Q: The target is a DUF1090 domain-containing protein from Gammaproteobacteria: MLATTVVQAAGAEKGCMLKQQQIQKEIDYAKNYGNSYKQKGLETALANVKEHCTEASLKQEINEKIAEKQQKVNERESELKEAQANGDAKKIAKKQKKLLSAQQELDEAKKELSTYF

The starting nanobody, numbered sequentially along its chain, is: QVQLVESGGGLVQAGGSLRLSCAASGLTVSSYAMAWFRRAPGKEREFVAAIRQFAGRTYYADSVKGRFTISRDHAKNTVSLQMNSLRPEDTAVYYCAAAEIAFAAGISRPSPYTYWGQGTRVTVSA

A: All structures and binding effects discussed here are computed predictions, not experimental measurements.

Q: Before I put A55→S/I101→D on the order sheet, tell me: does it hurt binding?

A: Yes, predicted binding suffers. In the parent, meaning the best design so far, A55 in CDR2 rests against target E64. I101 in CDR3 touches target V49 and makes a backbone hydrogen bond to target N48. The variant has no reliable pose, so its contacts are unknown. A charge beside that valine may be costly, but the two edits cannot be separated.

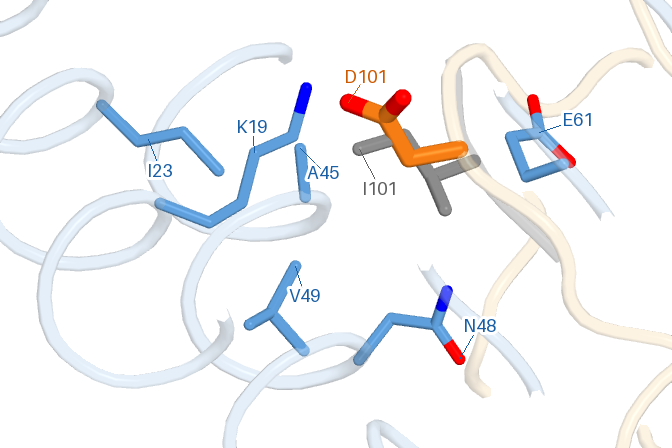
I101→D near target N48 and V49, with the old side chain gray, the new one orange and target residues blue. These views use one predicted model apiece and draw its polar contacts as dashes; the text goes by what most predictions agree on, which may be fewer bonds.

Q: True or false: I101→S would outperform the parent.

A: False, it is predicted to underperform. Serine keeps the backbone needed for the bond to target N48, so the likelier loss is isoleucine's hydrophobic contact with target V49, though the pose is too uncertain to confirm that.

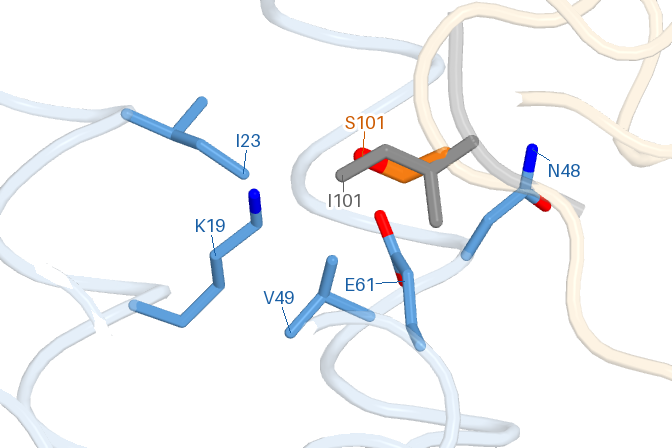
I101→S with target N48, V49 and E61.

Q: Is binding preserved in R109→N/S111→N?

A: No, the prediction is that it's reduced. In the parent's CDR3, R109 forms a salt bridge with target E51, while S111 only grazes target T44. Neutral asparagine cannot replace that charge pair, a plausible cause, but the variant's placement is unresolved and either edit could contribute.

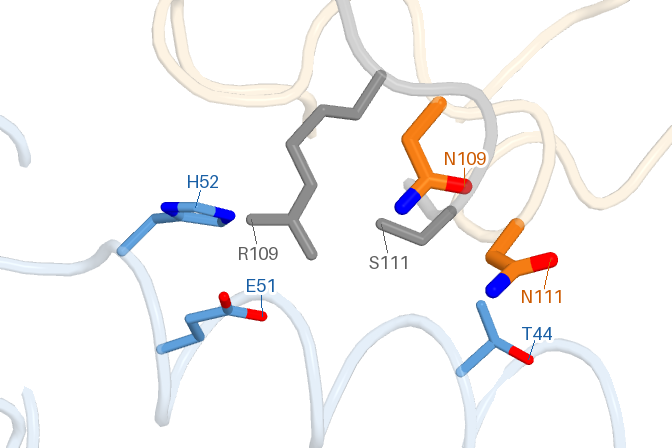
R109→N/S111→N with target T44, E51 and H52.

Q: Does I101→F favour or disfavour binding?

A: It disfavours binding in the model, and no dependable pose emerges. Phenylalanine is hydrophobic too, so the spot by target V49 seems to select for isoleucine's size and branched shape as well.

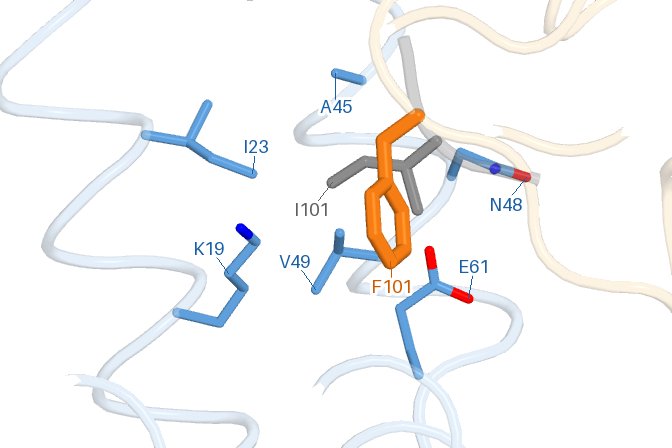
I101→F with target A45, N48, V49 and E61.

Q: How does F54→Y bind compared with the parent?

A: It is predicted to bind about as well, so the parent stays. This CDR2 ring lies against E61, E64 and K65 on a target helix. Tyrosine keeps those contacts and reaches target E68, while binder R52 gains a salt bridge to target E61 and binder Q53 touches the same residue. The added contacts bring no evident benefit.

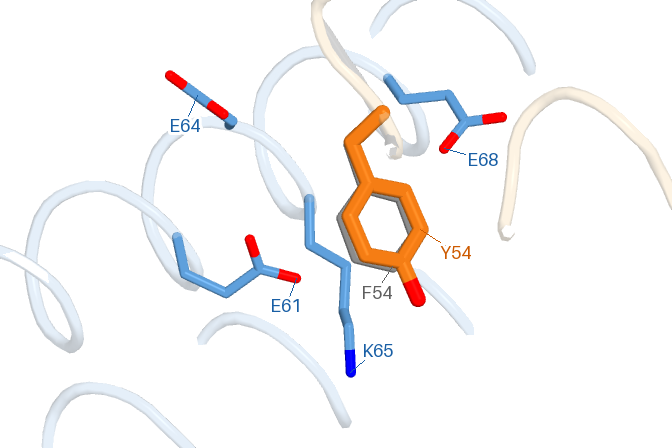
F54→Y with target E61, E64, K65 and E68.

Q: Before I order A55→G/I101→F, does it hurt binding?

A: Yes, computed binding suffers, and the new contacts can't be assigned. Glycine removes the methyl group beside target E64, and phenylalanine again replaces the isoleucine at target V49. Since I101→F loses on its own, glycine need not be at fault.

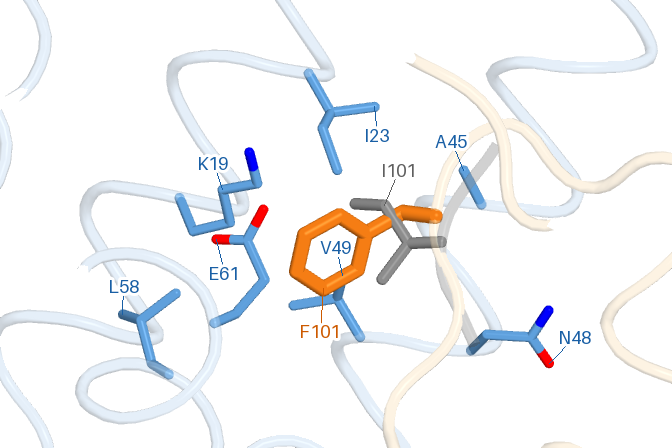
I101→F with target N48, V49, L58 and E61.

Q: True or false: I101→F/R109→D would outperform the parent.

A: False, it is expected to bind far more weakly. The drop exceeds that of I101→F alone, which implicates R109→D. There is no trustworthy pose, but replacing the salt-bridge partner of target E51 with an acid could turn attraction into repulsion.

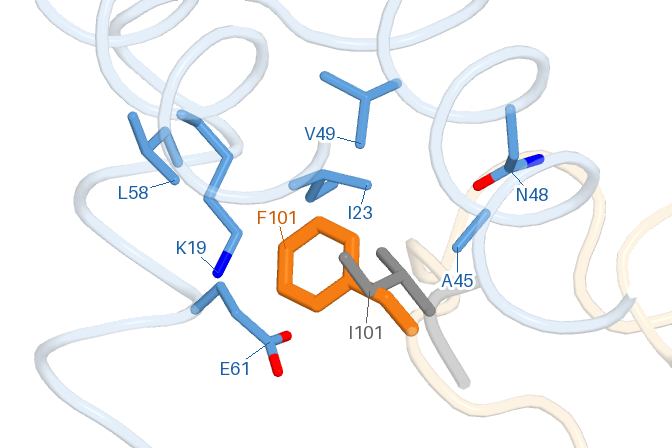
I101→F with target A45, N48, V49 and L58.

Q: Is binding preserved in R52→Y/A102→H?

A: No, predicted binding is reduced. The parent's R52 pairs with target E64, and its A102 just brushes target N48. Tyrosine gives up the charge and histidine may crowd CDR3, but with the pose unsettled, neither can be singled out.

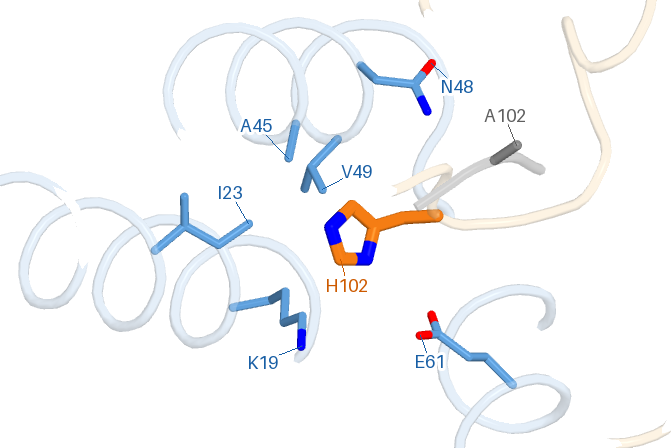
A102→H, with the variant laid onto the parent's pose, near target A45, N48 and V49.

Q: Comment on whether E100→D/A102→G favours or disfavours binding.

A: It strongly disfavours predicted binding. The parent's E100 forms a salt bridge with target K38 and lies against target G41. Aspartate keeps the charge with less reach, while glycine may loosen the loop near target N48. Both are inferences, as the variant has no clear placement.

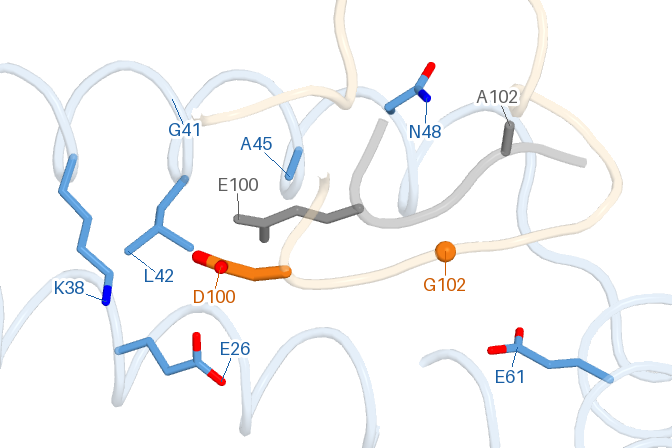
E100→D/A102→G with target E26, K38, G41 and N48.

Q: Describe how I101→W/G106→L binds compared with the parent.

A: Far more weakly, by prediction, and without a well-defined pose. Tryptophan is much bulkier than the isoleucine beside target V49, and leucine adds a side chain where glycine skims target H52. Crowding at either site could explain it.

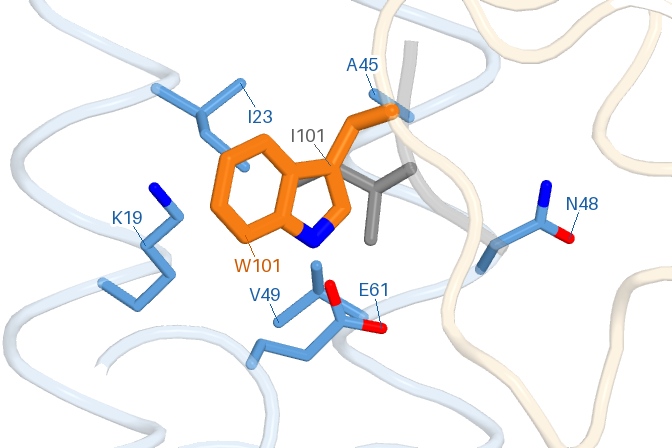
I101→W with target A45, N48, V49 and E61.

Q: Before A105→Y/Y115→V goes on the order sheet, does it hurt binding?

A: Yes, modelled binding suffers badly. The parent's A105 makes a backbone hydrogen bond to target H52, and its Y115 leans on target Y37. A large ring might disturb the first, and valine gives up the aromatic pairing of the second, though the variant's own contacts are uncertain.

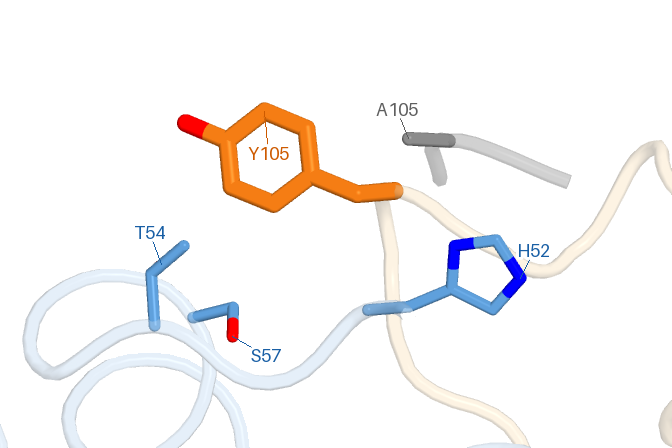
A105→Y with target H52, T54 and S57.

Q: True or false: A102→N would outperform the parent.

A: False, it is predicted to underperform, so the starting design remains the parent. Alanine's faint contact with target N48 doesn't explain the loss, and the variant can't be placed reliably. Every variant so far that changes A102 loses, so perhaps alanine suits the loop's shape.

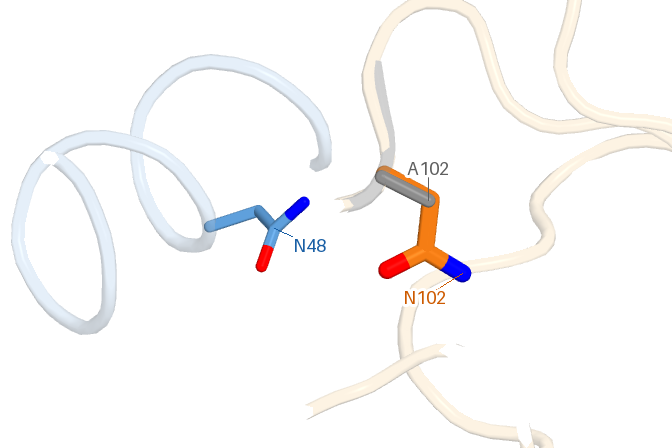
A102→N with target N48.

Q: Is binding preserved in F54→H/P112→I?

A: Preserved and improved, the model predicts, and this becomes the parent. H54 still lies against target E64 and K65, but exchanges contact with target E61 for packing and a hydrogen bond at target E68. A ring that donates hydrogen bonds plausibly suits this acidic helix. I112 touches target N48 as proline does, though it may also relax the backbone. Neither edit can take sole credit.

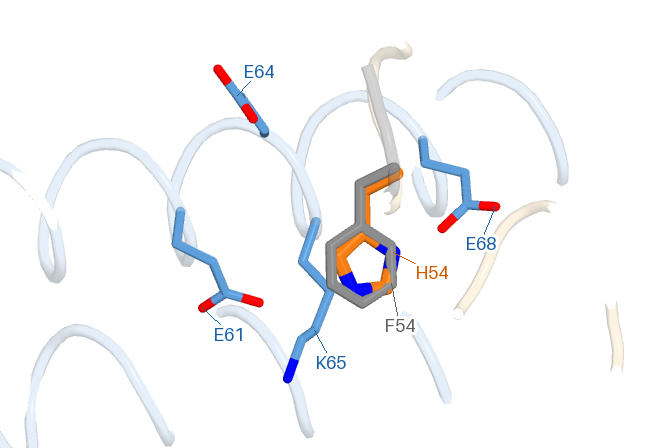
F54→H with target E61, E64, K65 and E68.

Q: Does adding R52→Y/A55→L favour or disfavour binding?

A: It favours predicted binding, and both edits carry forward. Y52 loses arginine's salt bridge to target E64 and makes no lasting target contact. L55 spreads along target E64, A67 and E68, where alanine reaches only E64. That wider packing may help, but the pair doesn't isolate it. The result also makes A102→H the likelier culprit in the earlier R52→Y step, although the parents differ.

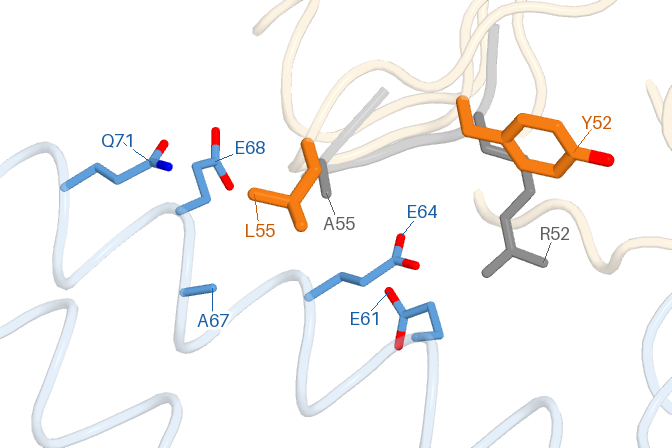
R52→Y/A55→L with target E61, E64, A67 and E68.

Q: How does L55→G bind compared with that parent?

A: About the same in the prediction, so L55 stays. Glycine trades leucine's packing for a glancing touch on target E68. Binder S30 loses its hydrogen bond to target E68, and binder H54 loses a hydrogen bond to target E61 and contact with E64. Meanwhile, binder E100 and A105 gain contacts with target G41 and H52, respectively. These may compensate, but the tie cautions against crediting the previous gain to leucine's packing.

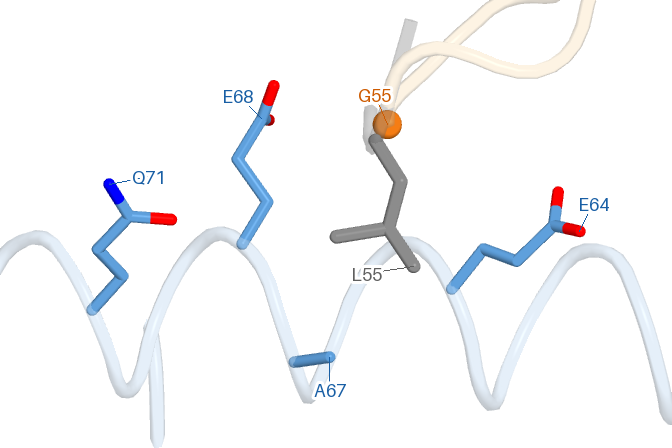
L55→G with target E64, A67, E68 and Q71.

Q: Before I order T114→Q, does it hurt binding?

A: No, it is predicted to help, and the edit is kept. In the parent's CDR3, T114 touches only target G41. Glutamine hydrogen-bonds to the backbone of G41 and lies along target G41, T44 and A45, while binder F103 gains contact with target N48. Glycine leaves a helix's backbone accessible, and the longer amide side chain appears able to reach it.

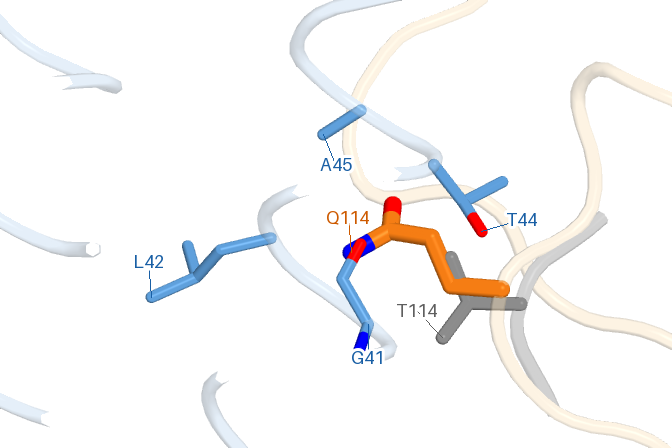
T114→Q with target G41, L42, T44 and A45.

Q: Which design ranks best overall?

A: The one carrying R52→Y/F54→H/A55→L/P112→I/T114→Q, which has a confidently modelled interface and is predicted to bind far better than the start: QVQLVESGGGLVQAGGSLRLSCAASGLTVSSYAMAWFRRAPGKEREFVAAIYQHLGRTYYADSVKGRFTISRDHAKNTVSLQMNSLRPEDTAVYYCAAAEIAFAAGISRPSIYQYWGQGTRVTVSA

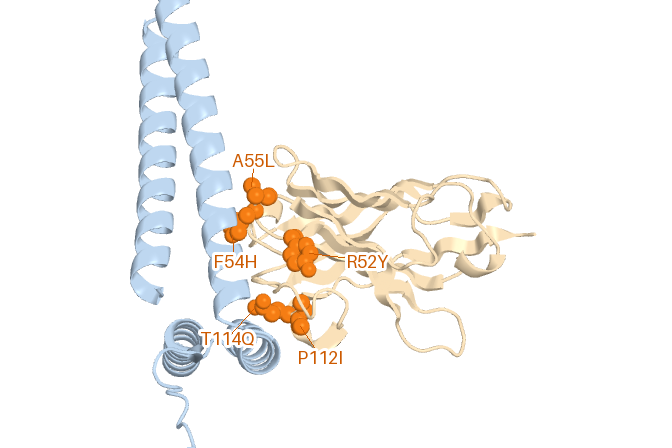
The final complex, with the target pale blue, the binder pale orange and side chains that differ from the start as orange spheres.

Q: What does this target want from a binder?

A: The predictions favour a closely fitted CDR3 along the target's helices. Binder position 101 prefers isoleucine to everything tried; in the final design it makes a backbone hydrogen bond to target N48 and touches E61. Alanine is preferred at 102, and glutamine at 114, reaching target G41, gives the only gain traced to a single edit. Aromatic rings flank them: binder F103 sits among target N48, V49, H52, C53, S57 and L58, while binder Y115 joins the nanobody's N-terminus at target Y37. Neither ring is tested alone.

On the acidic stretch from target E61 to E68, the favoured design offers hydrogen-bond donors at S30 and H54, and R57 pairs with target E64. H54 and I112 are supported only as a pair, as are Y52 and L55, and position 55 tolerates glycine.

The predictions argue against acidic, small polar or aromatic residues at binder position 101 and against replacing A102. With less certainty, since these edits come in pairs, they also disfavour removing or reversing the charge of R109, shortening E100, adding bulk at 105 or 106, and giving up the ring of Y115.